Editing a nanobody against a Leptospira acetyltransferase

The target is an acetyltransferase from Leptospira, possibly just one domain of it. The site is a largely hydrophobic helix with the loops and strands beside it.

Target sequence: MQKEFTFYKNYREKEKLREAFFQFTPKALYGADFRLWYQLGFWENSYIPYSFFKDEIIVSNASVCEIKIILNGQEFDAVQLATVGTLPEYQHQGLSRKLIEHILEDYKSKTSFFFYLETKTY

Starting nanobody, 117 residues: QLQLVESGGGLVQAGGSLRLSCTASGSGYNMGWFRQGPGKEREFVAVILLKNGKMYYVDSVKGRFTISRDNAKNTLYLQMNSLKSEDTAVYYCAAIRSYPPGLITYWGKGTRVTVSS

Backbone model:
């Protein structure tokens, strides 16, 4: 049985995969401008996309923003989920769940804190 | 509530110079210039980053345009030299924050620059 989707993560330095990300985000996030964000150097090591691909096109994504939080004057490592979306024709197949499961597995021994914050375009 | 007010636009002969200014009502932003030519989409021109002062320019203006700012006056400048007809556009001041994953941009009303041949 052939795999229908290919999984990639942390591909900022892979031009073809990065370009696929720039094509995905306007479709899934109301036209957010991530290309300029990258060009200006704001895509740092702390931003890590986890994506399913079909034929060089991203069909589902969930990203990690590694952040630090302060509780009672003490600093802790945490993960904020971001850029979560699946193209309409690929929804209802558990793709977002699988991406989040990958993220949880990667971070289970690194941090105790996960956040999902609603992102608004302002 | 951030307000950006541009000034300094006008009609200029090709090869000439103009200096654009933008006064901001607040601080804490990366500051830049975009422009929109007739029948074109708005395009990036230049930015000066808050974190380290690094400056970026679109290739078509490198060596001709210089972005700078005066923090005491909360004012951003764009010095435009060796102007060409293709520089004709409405120029917008922009205040930019990285809001991972992406940008939040606040715009001024724009100032018109017309370069005649």

All structures and outcomes here are computed rather than measured, and real binding may differ. Numbering is sequential along each chain and follows no antibody scheme.

At the start, binder F34 and F44 rest on target L36, and binder V47 and Y56 on target L40. In CDR3, the nanobody's third binding loop, S98 hydrogen-bonds to target W37, Y99 meets target T119, P101 sits against target F34, Y47, A82 and T83, and L103 covers target L36, W37 and F42. Each variant edits the template, meaning the best binder so far.

What does G102→Y in CDR3 do to the starting design?

Prediction: Binding is weaker. Binder G102 only grazes target F34 and W37, and with tyrosine the model finds no reliable pose. The loop as it stands may not accommodate the ring or the loss of glycine's flexibility. The edit is dropped.

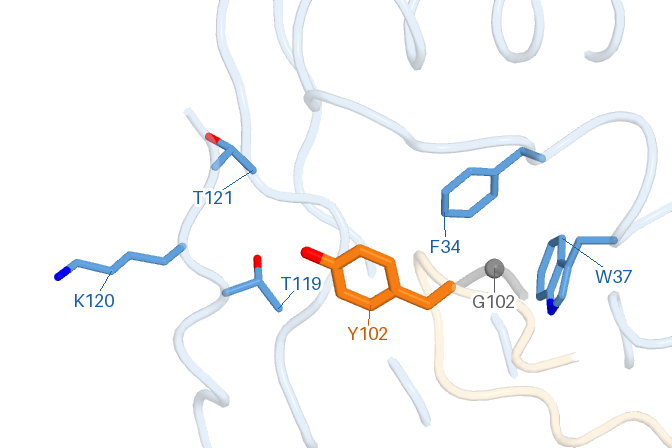
G102→Y near target F34, W37 and T119, with the old side chain gray, the new one orange and target residues blue. Throughout, dashed lines are the polar contacts of just the one model drawn; the text follows the consensus of the predictions, so the two can differ.

What follows from L49→K in CDR2?

Prediction: Binding is stronger. The leucine hardly reaches target L40 and F42, whereas lysine hydrogen-bonds to the backbone of target L40 and G41 and lies against F42. Its amine probably suits the carbonyls exposed at the helix end, while its carbon chain covers the aromatic ring. K49 enters the template.

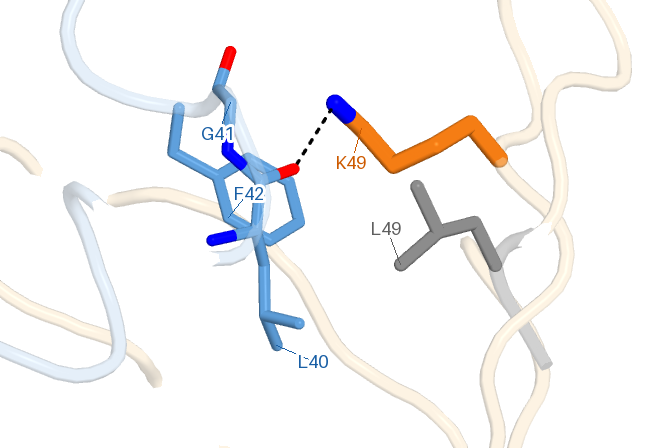
L49→K beside target L40, G41 and F42.

How does P101→V in CDR3 fare?

Prediction: This variant binds much more weakly. The template's proline sits against target F34, Y47 and T83, but the valine variant cannot be placed with confidence. Both side chains are small and nonpolar, so proline's ring shape or its restraint on the backbone likely matters. P101 stays.

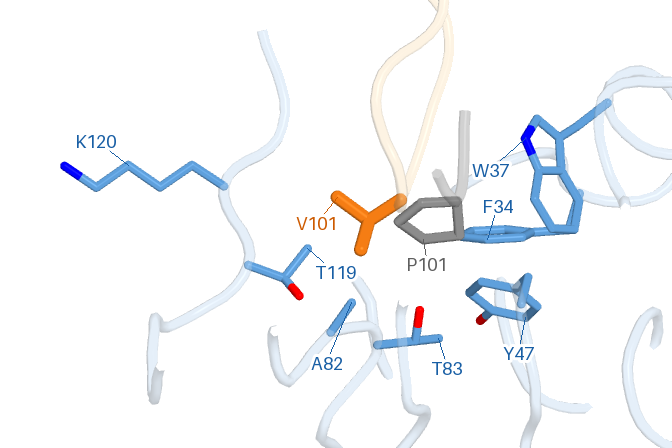
P101→V with target F34, Y47 and T83.

What happens with G102→M?

Prediction: Weaker binding results. Glycine's light contact with target F34 and W37 gives way to an uncertain pose, leaving no contacts to explain the loss. Flexible methionine, like tyrosine, does not help as a lone edit, and the template is unchanged.

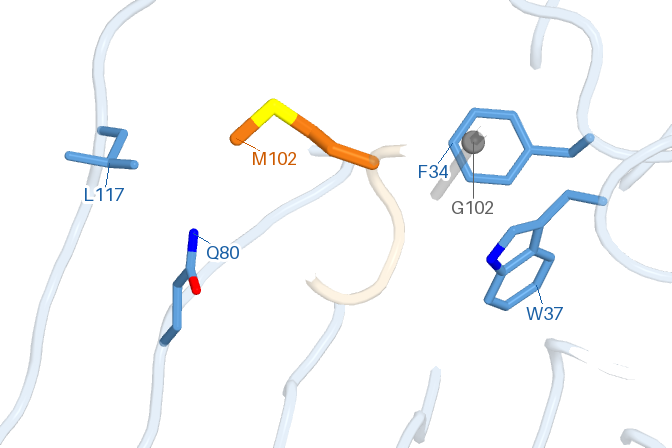
G102→M near target F34 and W37.

How does S98→N in CDR3 affect binding?

Prediction: It becomes stronger. Like serine, asparagine hydrogen-bonds to target W37 and leans on target F42, but it also bonds to the F42 backbone. The amide's longer reach plausibly outweighs the loss of contact between binder L103 and target L36. N98 joins K49 in the template.

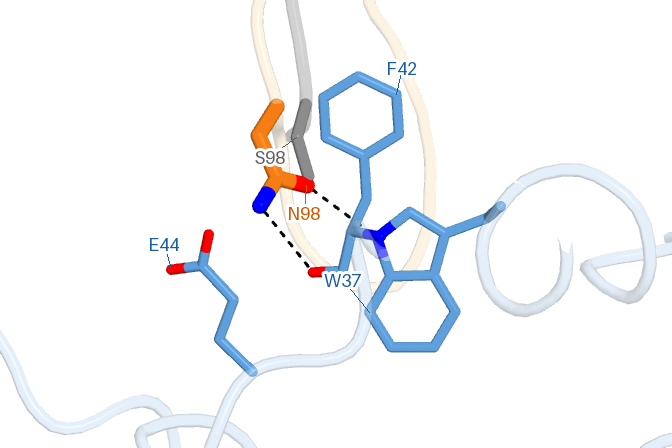
S98→N beside target W37 and F42.

What comes of P100→F in CDR3?

Prediction: Binding weakens. Proline touches target W37 and Y47, and phenylalanine extends this to C65 and A82. Binder F44 and Y56 also gain contact with target Q39 and G41, respectively. However, binder N98 loses its bond to the target F42 backbone, and binder P101 leaves target W37 and Y47. The ring seems to cost its neighbours more than it adds here, so the edit is set aside.

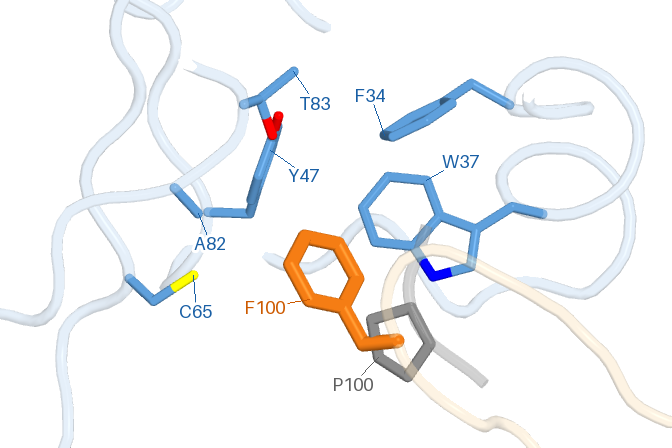
P100→F among target W37, Y47, C65 and A82, with the old binder laid onto the new pose.

What does T105→I, late in CDR3, do?

Prediction: The variant is a weaker binder. Threonine has no lasting target contact, and isoleucine only brushes target L36. Binder F44, Y56 and I96 gain packing, but binder N98 loses its bond to the target F42 backbone and binder P100 leaves target W37 and Y47. Those losses may dominate in this template, which keeps T105.

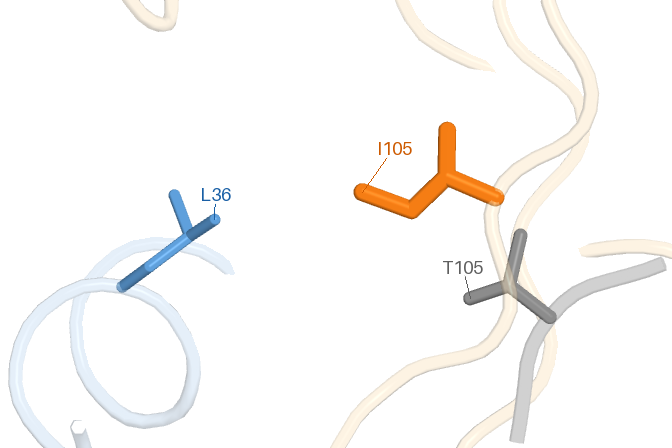
T105→I near target L36.

How does K51→R in CDR2 compare with the template?

Prediction: Binding is weaker. Lysine and arginine both form a salt bridge with target E44, so the contacts do not explain the difference. K51 is retained.

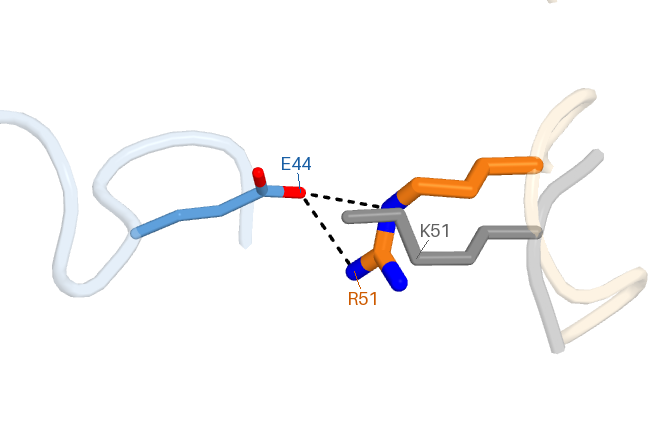
K51→R with target E44.

What if L50→S in CDR2 is combined with K51→R and P100→F?

Prediction: Binding is far weaker. In the template, L50 has no stable partner, K51 pairs with target E44, and P100 lies on target W37 and Y47. The variant has no dependable pose. K51→R and P100→F each lose ground alone, so the serine's share is unknown. The template stands.

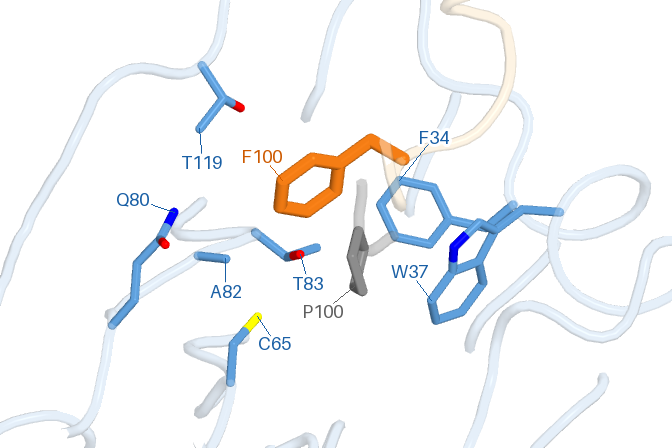
The P100→F edit of this variant near target F34, W37, C65 and A82.

What is the effect of N30→Y in CDR1, Y56→N just past CDR2, and P100→Y together?

Prediction: Much weaker binding follows. The edits replace binder residues that rest on target F42, on L40, and on W37 and Y47, respectively, and the model no longer settles on a pose. Disturbing several hydrophobic contacts at once may be the cause, but no edit can be singled out. None is kept.

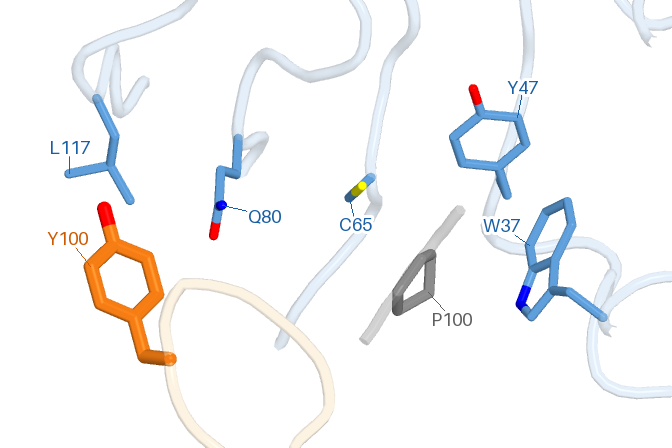
P100→Y near target W37, Y47 and C65, with the variant laid onto the earlier design's pose.

What if L50→S and P100→F are combined with G102→Y?

Prediction: Binding is stronger. The pose shifts, and binder F100 adds target F34 and A82 to the proline's contacts with W37 and Y47. Where glycine only skimmed the helix, binder Y102 hydrogen-bonds to the backbone of target Y30 and lies over G31 and A32, small residues that leave room for a ring. Binder position 50 still has no steady contact.

Binder F44, Y56 and I96 gain target Q39, G41 and L40, respectively, while binder N98 loses its hydrogen bonds and binder P101 leaves target W37. P100→F and G102→Y each fare poorly alone, which suggests that they fit together in the shifted pose, although a role for S50 or the earlier edits cannot be excluded. All three enter the template.

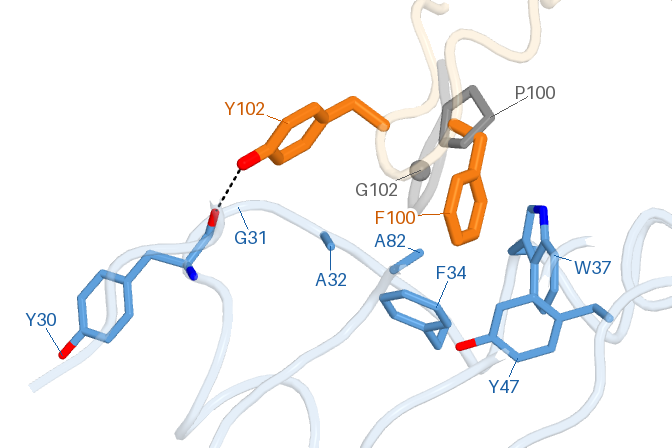
P100→F and G102→Y with target Y30, G31, A32, F34, W37 and Y47, the old binder laid onto the new pose.

How do M55→T at the end of CDR2 and Y99→M and T105→I in CDR3 fare together?

Prediction: They give stronger binding. Binder positions 55 and 99 have no lasting target contact before or after, and position 105 goes from none to a faint touch on target L36. The contacts do not explain the gain, and no single edit earns the credit. All are carried forward, including the isoleucine that was unfavorable alone in an earlier template.

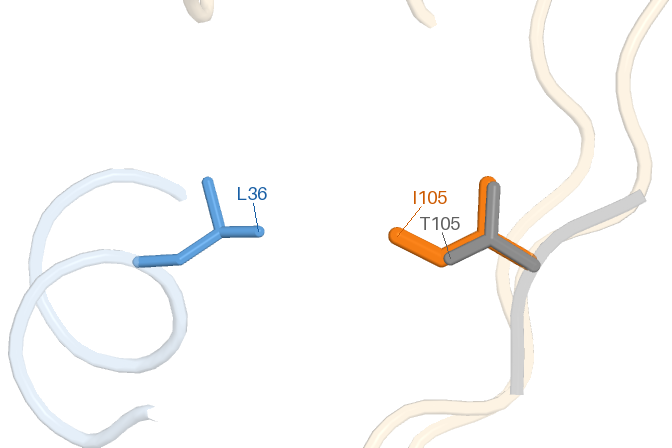
The T105→I edit of this variant beside target L36.

What does I96→L, at the base of CDR3, do?

Prediction: Binding becomes much weaker. Isoleucine touches target L40 and F42, while leucine keeps only L40. The side chains are isomers, so the position of the branch probably decides the fit against this patch. The template keeps I96.

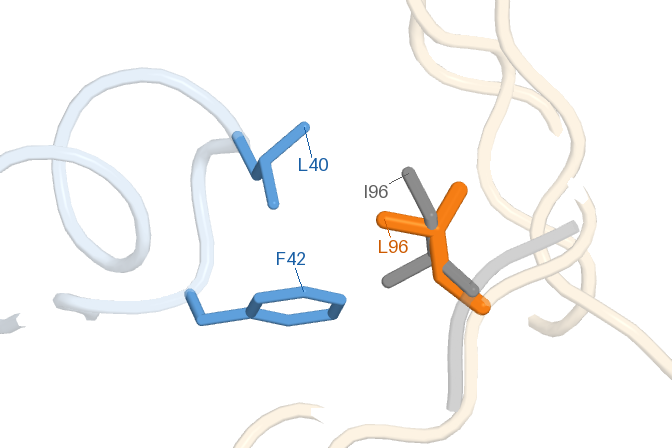
I96→L with target L40 and F42.

What follows from L103→F in CDR3?

Prediction: The variant binds more weakly. Leucine nests among target L36, W37, L40 and F42, and phenylalanine holds the helix contacts but loses F42. A flat, rigid ring may follow this surface less well than a branched chain. L103 remains.

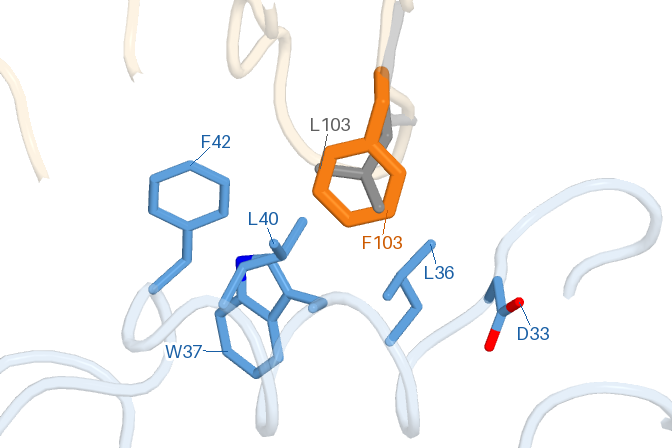
L103→F among target L36, W37, L40 and F42.

What happens with V47→F, K49→F and Y56→D, in and around CDR2?

Prediction: Binding is far weaker. All the original residues meet target L40, and the variant has no trustworthy pose. Phenylalanine cannot make lysine's hydrogen bonds, a ring at binder position 47 may crowd the helix, and aspartate brings charge to a nonpolar contact. Any of these could contribute, and all are discarded.

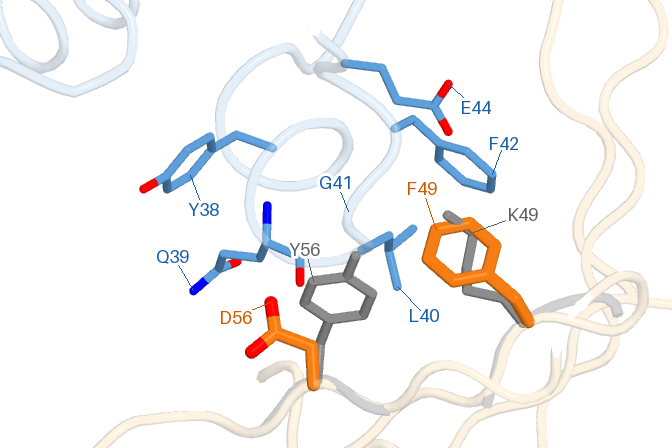
K49→F and Y56→D near target L40, G41 and F42, with the variant laid onto the earlier design's pose.

How does F100→W affect binding?

Prediction: It is weaker. Phenylalanine contacts target F34, W37, Y47, C65 and A82, and tryptophan keeps all but C65. The larger indole perhaps seats less well in this hollow. F100 stays.

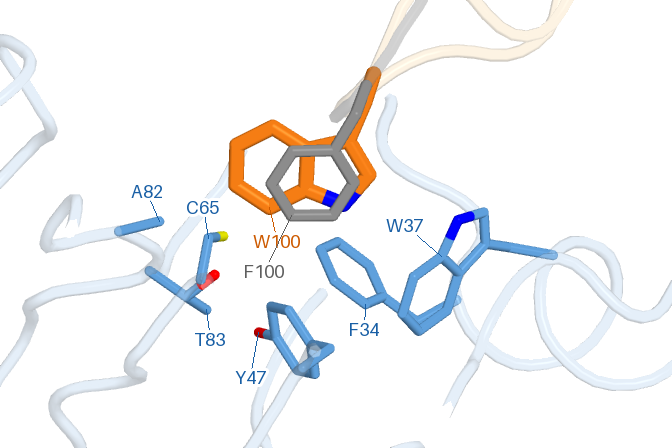
F100→W among target F34, W37, Y47, C65 and A82.

The best design carries L49→K, L50→S, M55→T, S98→N, Y99→M, P100→F, G102→Y and T105→I. Its predicted binding is much stronger than the starting design's, with moderate confidence in the modelled interface.

Final sequence: QLQLVESGGGLVQAGGSLRLSCTASGSGYNMGWFRQGPGKEREFVAVIKSKNGKTYYVDSVKGRFTISRDNAKNTLYLQMNSLKSEDTAVYYCAAIRNMFPYLIIYWGKGTRVTVSS

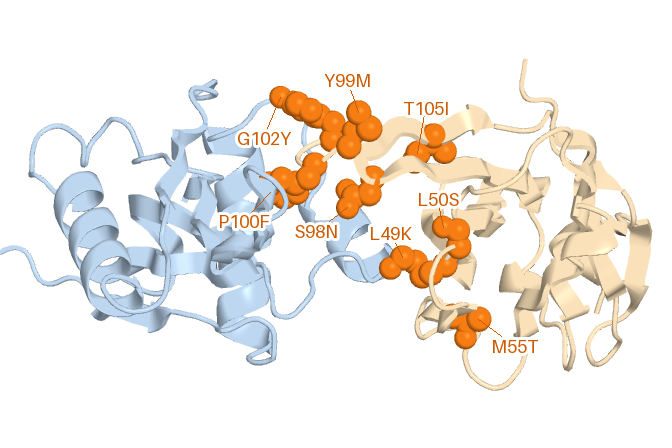
The final complex, with the target pale blue, the binder pale orange and side chains that differ from the start as orange spheres.

The predictions favor a binder that covers target L36, W37, L40 and F42 with closely fitted hydrophobic side chains. Binder F34, F44, V47 and Y56 line the helix, with isoleucine preferred at 96 and leucine at 103. At the helix end, they favor lysine at binder 49 to bond with the target backbone, while binder N30 and N98 rest on target F42.

In CDR3, the predictions favor proline at 101, which ends up against target L29 and F34. They also favor phenylalanine at 100, in the hollow by target W37 and Y47, and tyrosine at 102, over target G31 and A32, but these rings help only when introduced together, alongside binder S50. They disfavor enlarging binder 100 or 102 alone, arginine at 51, leucine at 96, tryptophan at 100, valine at 101, phenylalanine at 103, and wholesale replacement of the residues around target L40.